The target is bacterial ammonia monooxygenase.

Target sequence: MARFIKCEEHGWKGVYLFQCPGCGCAHYVNTIKGEMGNPCWQFNGDVDNPTVSPSILVRYPTAEKMNICHSFVRNGKIEFLPDCTHELAGKIVELENW

Starting nanobody, numbered sequentially along its chain: EVQLVESGGGLVQPGGSLTLSCAASGFTVKYQYSAWYRQAPGKKRELVAGINGFGKTSYMDSVKGRFTISRDNAKNSVYLQMNSLRAEDTAVYYCATLALTRGGQELVWGQGTLVTVSS

Backbone model:
């Protein structure tokens, strides 16, 4: 069962989604330069045990705070850096299957 | 190109009900965090209800049991059912959704819809 799935929006060919357990939403990884603009990740091509580089940074303000989700995805696990603003900051967990 | 449009606000008596709607265009609400915020005159904008990308909901204490957030992926829309309305619920209500854009994931806001609860 896959941990990454293809994003089918806008005719994208190299954008993948995964379930982020820290944020409770999907995050994307663009693997084709220019398809989604910047950034672009290197991906090992393994949707079951994905590895991407470099890190993934998702930052967005809400009315009450800046939310930060900063992670590495390696061999099907997500490693959250300590600057995350959610409860999994600094932890390593398995990615969920779709 | 990305847009959220709220509707359903209006004047209602205490104890009444309203359904707020939030239609997304240019992006998909499926798998994304969505929330309703409100701002009363002279107050800071506050989080009222949230629904995460996988259906888990949360509510501020004062609306629990009265308000229900929901998402309809087929209509690409988010809703807030508001029951047992009180004068203190008077505010401009804003829909916000975490969207996939060229710059990454960012919170997209609607323009707001006014809810007035008055006798």
């Amino acid at each position: 069962m896959a941990r990454f799935i293809k994003c089918e929006e806008h005719g994208w060919k190299g954008v993948y989604l995964f379930q982020c357990p820290g944020c409770g939403c999907a995050h994307y990884v663009n693997t084709i330069k220019g398809e989604m603009g910047n950034p672009c990740w290197q991906f090992n091509g393994d949707v079951d045990n994905p590895t991407v580089s470099p890190s993934i940074l998702v930052r967005y303000p809400t009315a009450e705070k800046m939310n930060i989700c900063h992670s590495f995805v390696r061999n099907g696990k997500i490693e959250f850096l300590p600057d995350c603003t959610h409860e999994l900051a600094g932890k390593i967990v398995e990615l969920e299957n779709w | 190109e990305v847009q959220l449009v709220e509707s359903g606000g209006g004047l209602v008596q205490p104890g009444g009900s309203l359904t707020l709607s939030c239609a997304a265009s240019g992006f998909t609400v499926k798998y994304q965090y969505s929330a309703w915020y409100r701002q009363a005159p002279g107050k800071k904008r506050e989080l009222v209800a949230g629904i995460n990308g996988f259906g888990k909901t949360s509510y501020m204490d004062s609306v629990k049991g009265r308000f229900t957030i929901s998402r309809d992926n087929a209509k690409n829309s988010v809703y807030l059912q508001m029951n047992s309305l009180r004068a203190e619920d008077t505010a401009v209500y804003y829909c916000a959704t975490l969207a996939l854009t060229r710059g990454g994931q960012e919170l997209v806001w609607g323009q707001g819809t006014l809810v007035t609860v008055s006798s």

All structures here are computer models, and every effect on binding is predicted from them, not measured.

## Mutant 1: p.Thr101Phe

Binder Thr101, in CDR3, only grazes target Met36. With p.Thr101Phe in place, the nanobody is predicted to bind worse, so the starting design remains the current lead.

The ring also just grazes Met36. Binder Leu107 gains contact with target Pro61, but hydrogen bonds from binder Thr28 to target Glu9 and binder Gln105 to target His27 disappear. The bulk may disturb the fit without adding useful packing.

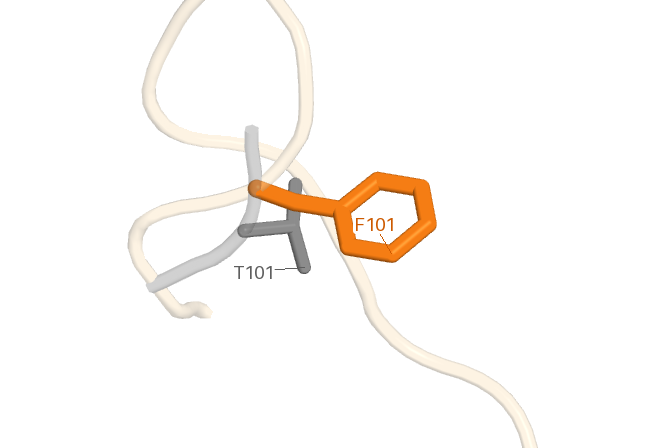
Binder p.Thr101Phe, with the old side chain gray and the new one orange; target residues, blue in close-ups, are too distant to appear here. Only one of the repeated predictions is pictured each time, with dashes for its possible hydrogen bonds; the text counts only contacts that most of the models share.

## Mutant 2: p.Tyr33Trp

Binder Tyr33, in CDR1, makes faint contact with target Cys25. Swapping in p.Tyr33Trp is expected to give about an equally good binder, and the mutation is not kept.

Tryptophan brushes target Cys25 and Thr62 without settling against either, so a larger aromatic ring appears to add little.

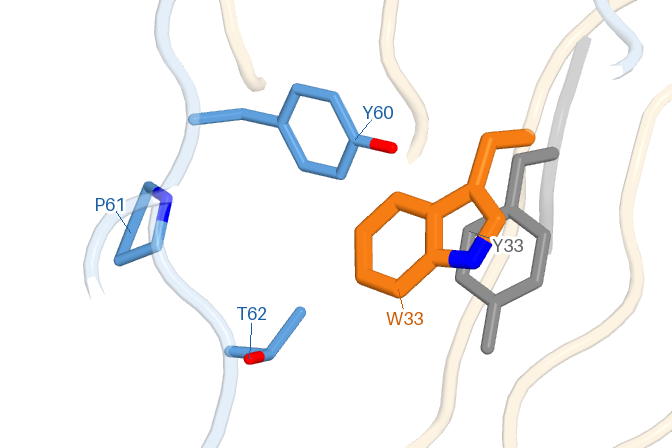
Binder p.Tyr33Trp with target Tyr60, Pro61 and Thr62.

## Mutant 3: p.Tyr33Lys

The same binder tyrosine, at the fringe of target Cys25, becomes lysine. Predicted binding under p.Tyr33Lys is improved, and this mutant becomes the current lead.

Lys33 hydrogen-bonds to the backbone of target Cys23 and rests against Cys25. Its flexible chain probably supplies packing while bringing an amine to a carbonyl that neither aromatic residue engages.

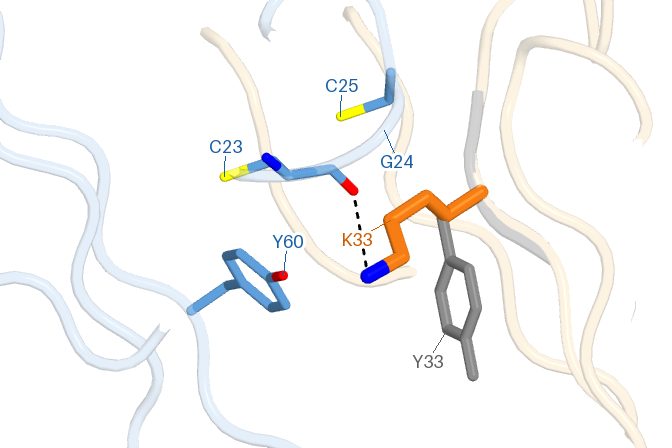
Binder p.Tyr33Lys with target Cys23, Gly24, Cys25 and Tyr60.

## Mutant 4: p.Leu100Pro

Binder Leu100, in CDR3, lies against target Trp12, Tyr28 and Met36. Placed in the current lead, p.Leu100Pro shifts computed binding favorably and is carried forward alongside Lys33.

Proline gives up Met36, keeps both aromatic partners and forms a backbone hydrogen bond to target His10. Further hydrogen bonds join the binder Thr28 backbone to target Glu9, binder Gln32 to target Tyr28, and the backbones of binder Arg102 and target Gly37. Proline restricts backbone rotation, which may hold CDR3 in a shape suited to these target loops.

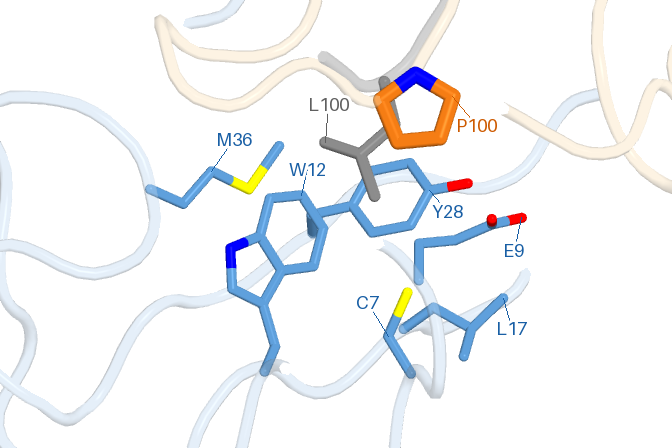
Binder p.Leu100Pro with target residues including Glu9, Trp12, Tyr28 and Met36.

## Mutant 5: p.Tyr31Phe

Binder Tyr31, in CDR1, pairs its backbone with that of target Ala26 and leans on target Trp98. If p.Tyr31Phe goes ahead, the current lead is predicted to be the better binder by far, so tyrosine stays.

Phenylalanine preserves both contacts, leaving no clear local explanation. Despite some gains elsewhere, binder Pro100 and Arg102 lose hydrogen bonds to target His10, as does binder Tyr37 to target Glu64. The hydroxyl may matter indirectly.

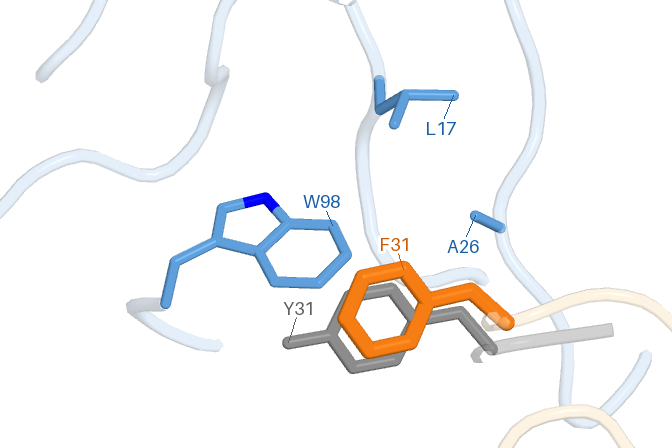
Binder p.Tyr31Phe with target Leu17, Ala26 and Trp98.

## Mutant 6: p.Arg102Asn

Binder Arg102, in CDR3, lies against target His10 and hydrogen-bonds to the backbones of target His10 and Gly37. For the p.Arg102Asn variant, modelled binding strength shrinks sharply, and the mutation is dropped.

Asparagine instead bonds to the backbones of target Asn30 and Pro39 and contacts Asn30 and Met36. Binder Gln32 and Pro100 lose their hydrogen bonds. The shorter, neutral residue seems to draw the loop into a less useful position.

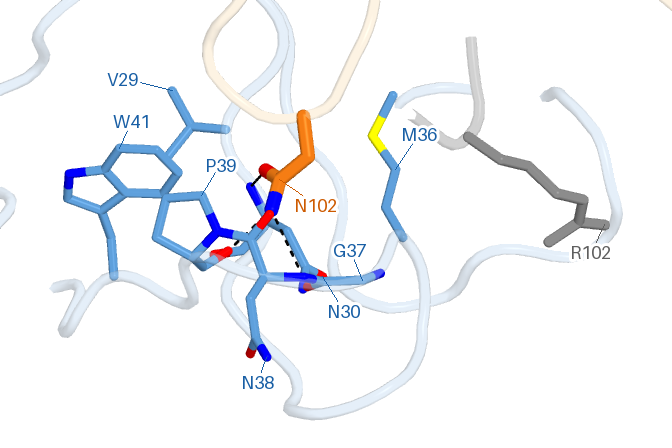
Binder p.Arg102Asn, with the old binder overlaid on the new pose, near target Asn30, Met36, Gly37 and Pro39.

## Mutant 7: p.Thr101Phe

In the current lead, binder Thr101 follows a proline and skims target His10, Trp12 and Met36. With p.Thr101Phe in this background, the nanobody is predicted to bind far worse, and threonine stays.

The ring only brushes Met36. Binder Gly26 gains a backbone hydrogen bond to target His10, while binder Pro100 and Arg102 lose their bonds to it. Again, the cost appears to fall on other contacts.

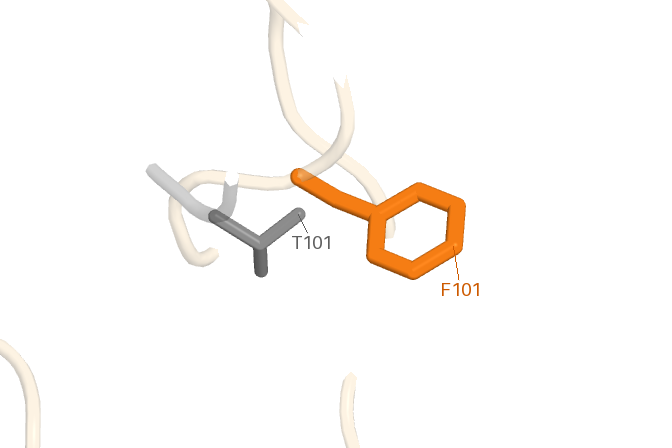
Binder p.Thr101Phe, with the old binder overlaid on the new pose and no target residue near enough to draw.

## Mutant 8: p.Lys30Arg

Binder Lys30, in CDR1, has no consistent contact with the target. Swapping in p.Lys30Arg is expected to leave a much weaker binder, so the current lead stands.

Arginine keeps the charge and likewise finds no steady partner. Binder Thr28 and Pro100 lose their backbone hydrogen bonds to target Glu9 and His10, respectively, but contacts at the mutated site do not explain why.

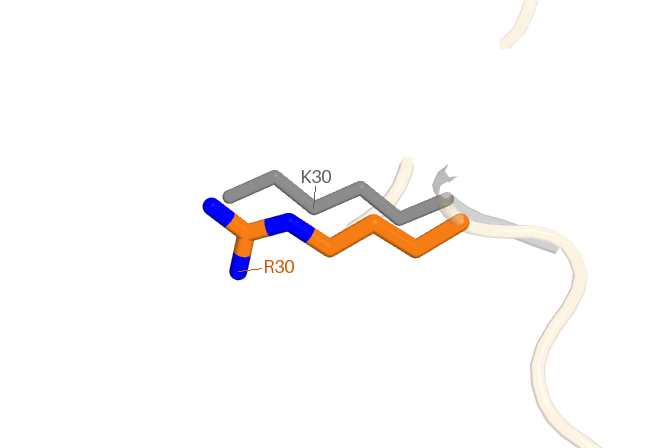
Binder p.Lys30Arg, with no target residue near enough to draw.

## Mutant 9: p.Gly53Ile

Binder Gly53, in CDR2, hydrogen-bonds backbone to backbone with target Gly24. Computed binding under p.Gly53Ile is severely impaired, and glycine is retained.

Isoleucine keeps that bond and adds packing against target Gly24, Cys25, Ala26 and Trp98. However, binder Lys33 and Phe54 come off Cys25, and binder Arg102 releases target Gly37. The branched side chain probably wins its contacts by displacing more valuable ones.

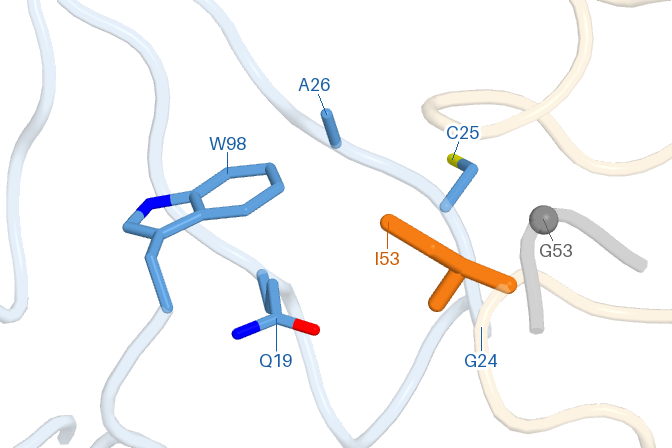
Binder p.Gly53Ile with target Gln19, Gly24, Cys25, Ala26 and Trp98.

## Mutant 10: p.Asn52Asp

Binder Asn52, in CDR2, sits against target Gly24. Introduced into the current lead, p.Asn52Asp shifts predicted binding very unfavorably and is set aside.

Aspartate still meets Gly24, but binder Gln32, Tyr37 and Pro100 lose their hydrogen bonds to the target. Since the shape hardly changes, a negative charge near the target backbone, or the missing amide donor, may be responsible.

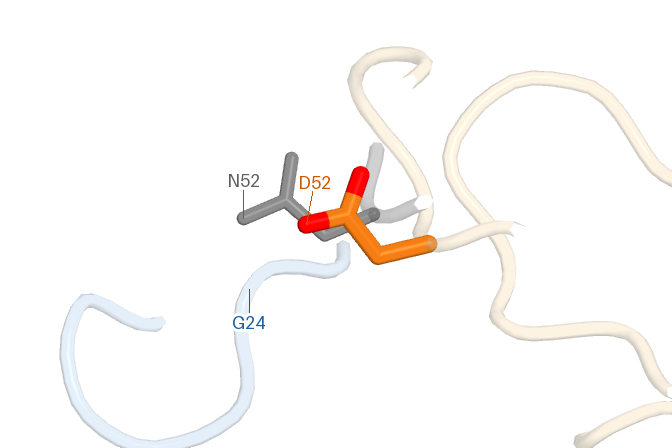
Binder p.Asn52Asp with target Gly24.

## Mutant 11: p.Thr101Tyr

Binder Thr101, lightly touching target His10, Trp12 and Met36, becomes tyrosine. If p.Thr101Tyr goes ahead, the current lead is expected to remain much the better binder, so it is kept.

Tyrosine finds no lasting target contact, and the hydrogen bonds of binder Gln32, Tyr37 and Pro100 are lost. Together with phenylalanine, this suggests that the loop accommodates a large ring poorly here, with or without a hydroxyl.

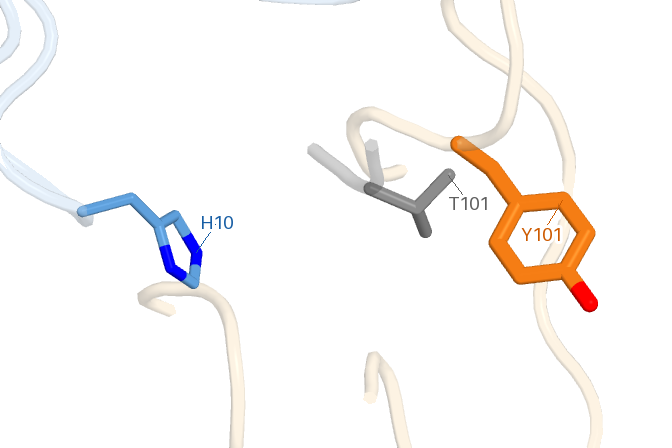
Binder p.Thr101Tyr with target His10.

## Mutant 12: p.Tyr31Ile

Binder Tyr31, which bonds to the target Ala26 backbone and contacts target Trp98, becomes a branched aliphatic residue. For the p.Tyr31Ile variant, predicted binding strength falls steeply, and the current lead is unchanged.

The mutant cannot be placed reliably on the target, so its contacts are unknown. As phenylalanine also fares badly, hydrophobicity alone seems insufficient at this position.

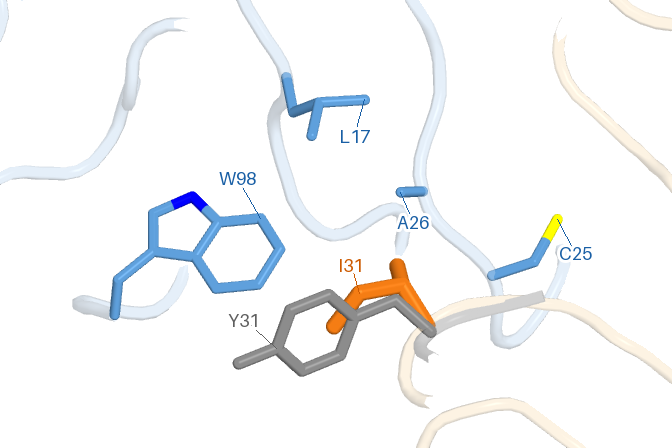
Binder p.Tyr31Ile with target Leu17, Cys25, Ala26 and Trp98.

## Mutant 13: p.Gln32Met

Binder Gln32, in CDR1, hydrogen-bonds to target Tyr28. With p.Gln32Met in place, the nanobody is modelled as binding far worse, and glutamine stays.

Methionine touches Tyr28 without the hydrogen bond, and binder Pro100 loses its hold on target His10 and Trp12. A nonpolar chain of similar length apparently cannot replace the amide's directional interaction.

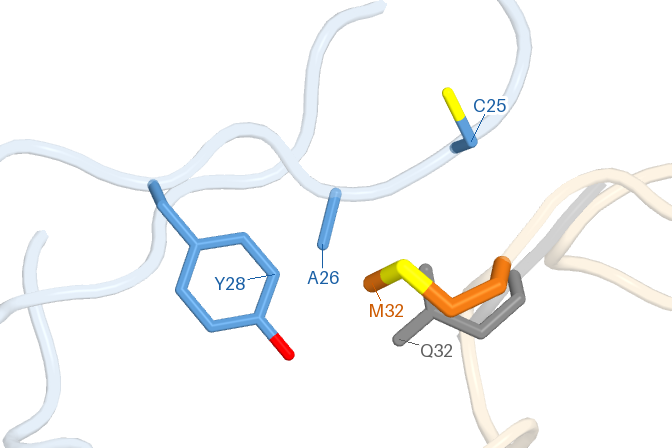
Binder p.Gln32Met with target Cys25, Ala26 and Tyr28.

## Mutant 14: p.Arg102Leu

Binder Arg102 spans target His10 and Gly37. Swapping in p.Arg102Leu is predicted to make a far weaker binder, and the mutation is discarded.

Leucine contacts only target Met36, while binder Thr28 and Pro100 lose backbone hydrogen bonds and binder Gln32 loses its bond to target Tyr28. Both leucine and asparagine abandon His10, suggesting that arginine's reach and hydrogen-bond donors matter together.

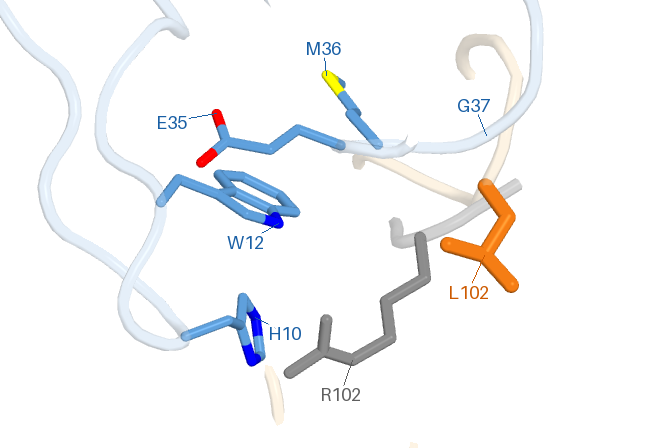
Binder p.Arg102Leu with target His10, Trp12, Glu35, Met36 and Gly37.

## Mutant 15: p.Gln105Leu

Binder Gln105, in CDR3, hydrogen-bonds to target His27 and the Ala26 backbone while lying against target His27 and Tyr28. Modelled binding under p.Gln105Leu is greatly impaired, so glutamine is retained.

Leucine turns to target Val58 and Tyr60, and binder Pro100 loses target His10 and Trp12. The new hydrophobic contact probably cannot repay the loss of a polar anchor on the target strand.

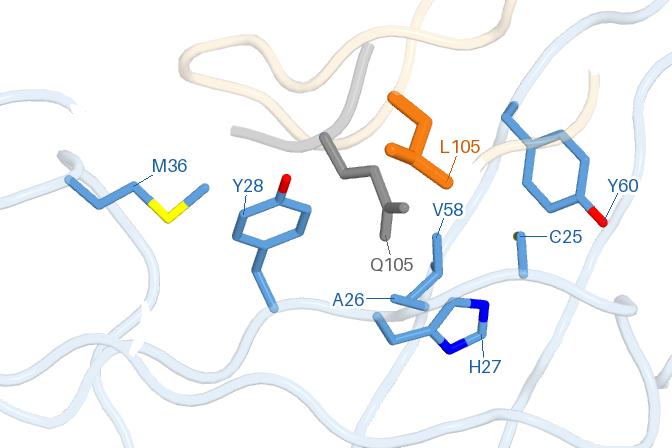
Binder p.Gln105Leu with target residues including Ala26, His27, Tyr28, Val58 and Tyr60.

## Mutant 16: p.Gly104Asn

Binder Gly104, in CDR3, skims target Met36 and Gly37. Placed in the current lead, p.Gly104Asn shifts computed binding unfavorably and is not carried forward.

Asparagine bonds to the backbone of target Leu57 and meets target Val58. Meanwhile, binder Pro100 and Arg102 lose their hydrogen bonds to target His10, and Arg102 its bond to Gly37. The new attachment may pull CDR3 out of position, or the turn may need glycine's flexibility.

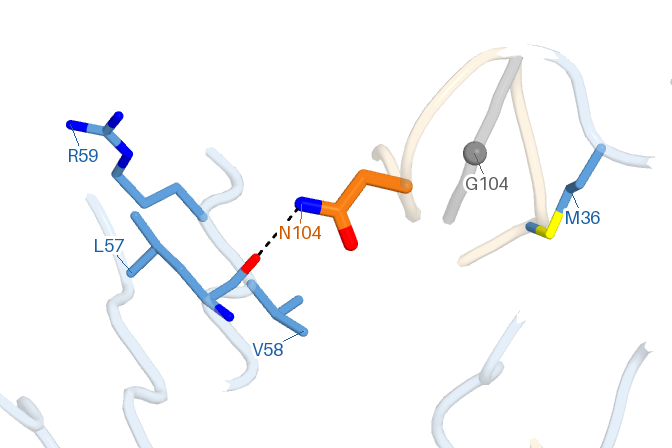
Binder p.Gly104Asn with target Met36, Leu57, Val58 and Arg59.

## Mutant 17: p.Asn52His

Binder Asn52, resting on target Gly24, becomes histidine. If p.Asn52His goes ahead, the current lead is predicted to bind far better than the mutant, so asparagine stays.

Histidine keeps the contact and adds a hydrogen bond to the Gly24 backbone. Farther away, binder Tyr37 loses its bond to target Glu64 and binder Leu107 leaves target Thr62. Taken with aspartate, this suggests a site sensitive to both size and charge.

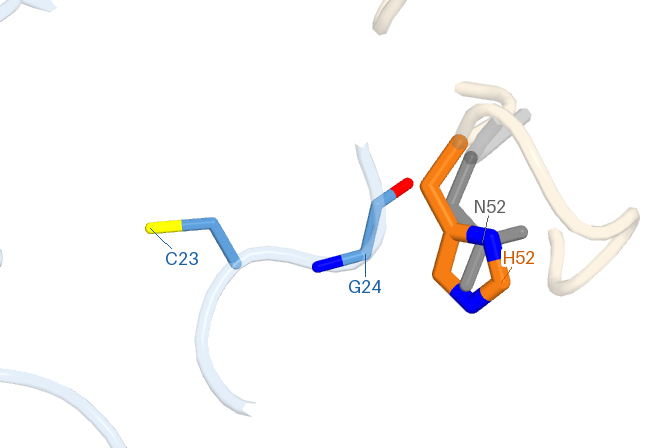
Binder p.Asn52His with target Cys23 and Gly24.

## Mutant 18: p.Phe27Arg

Binder Phe27, in CDR1, makes only glancing contact with target Glu9. For the p.Phe27Arg variant, expected binding strength drops sharply, and the current lead stands.

Arginine settles against target Trp12 instead of pairing with Glu9. Binder Thr28 loses a hydrogen bond to Glu9, as does binder Gln32 to target Tyr28. Phenylalanine may support the shape of CDR1 from within, a role poorly suited to a charged chain.

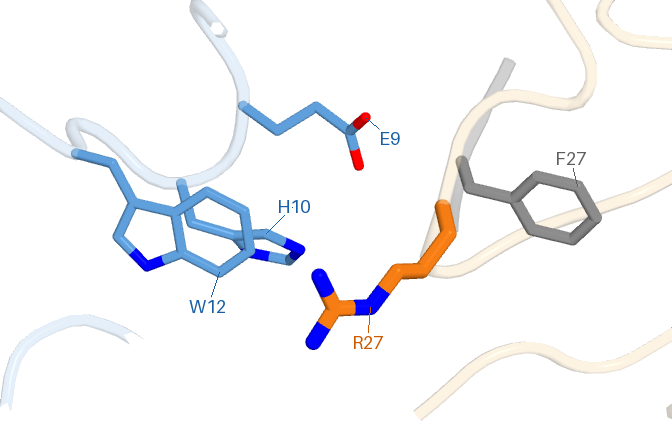
Binder p.Phe27Arg with target Glu9, His10 and Trp12.

## Mutant 19: p.Phe27Ile

Binder Phe27, at the edge of target Glu9, becomes a smaller hydrophobic residue. With p.Phe27Ile in place, the nanobody is predicted to bind far worse, and phenylalanine stays.

Isoleucine merely brushes target Glu9 and Tyr28. Binder Thr28 loses its backbone hydrogen bond, and binder Gln32 and Tyr37 lose their bonds too. Both replacements disturb neighboring CDR1 contacts, consistent with a structural role for the ring.

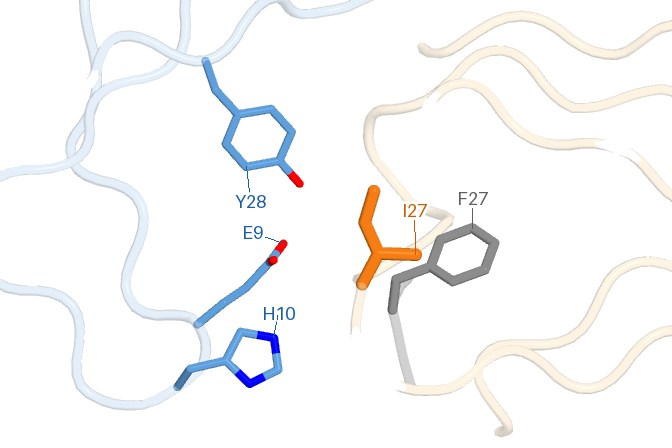
Binder p.Phe27Ile with target Glu9, His10 and Tyr28.

## Final design

The best design carries p.Tyr33Lys and p.Leu100Pro. It is predicted to bind far better than the starting nanobody, with moderate confidence in the modelled interface.

Final sequence: EVQLVESGGGLVQPGGSLTLSCAASGFTVKYQKSAWYRQAPGKKRELVAGINGFGKTSYMDSVKGRFTISRDNAKNSVYLQMNSLRAEDTAVYYCATLAPTRGGQELVWGQGTLVTVSS

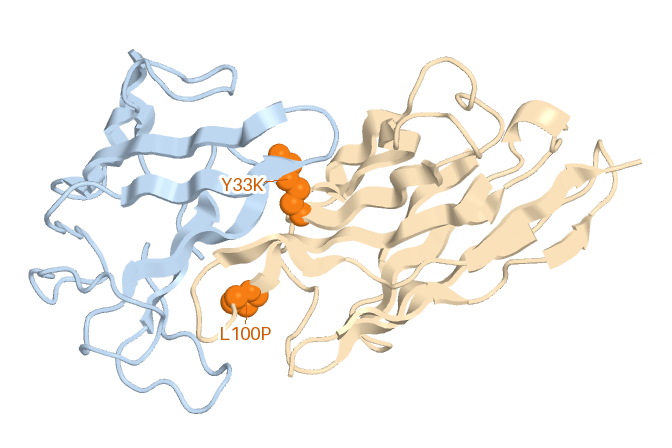
The whole final complex, with the target pale blue, the binder pale orange, and binder Lys33 and Pro100 side chains as orange spheres.

## What this target wants

The predictions favor a binder that hydrogen-bonds along the target stretch from Cys23 to Tyr28, largely to its backbone. Binder Tyr31 and Gly53 pair with it through their own backbones. Binder position 33 does best with lysine's flexible donor, and positions 32 and 105 with glutamine's amide. Tyrosine is preferred at 31, a small neutral asparagine at 52 and glycine at 53.

At the target loops bearing Glu9, His10, Trp12 and Gly37, the models favor binder Pro100 for its constrained shape and Arg102 for its long polar reach, supported by Thr28. Binder Phe54 covers target Gln19, Gly24 and Cys25, while binder Leu98, Leu107 and framework Tyr37 and Arg45 meet the target segment from Tyr60 to Glu64, although alternatives at these supporting positions are untested.

The predictions argue against large rings at binder position 101, nonpolar replacements for the polar anchors, and the larger residues tried at Gly53 and Gly104. They also favor keeping binder Phe27 and Lys30 despite their scant target contact. A new local contact is a poor guide by itself, since several mutants gain one, lose hydrogen bonds elsewhere, often at target His10, and are predicted to bind worse.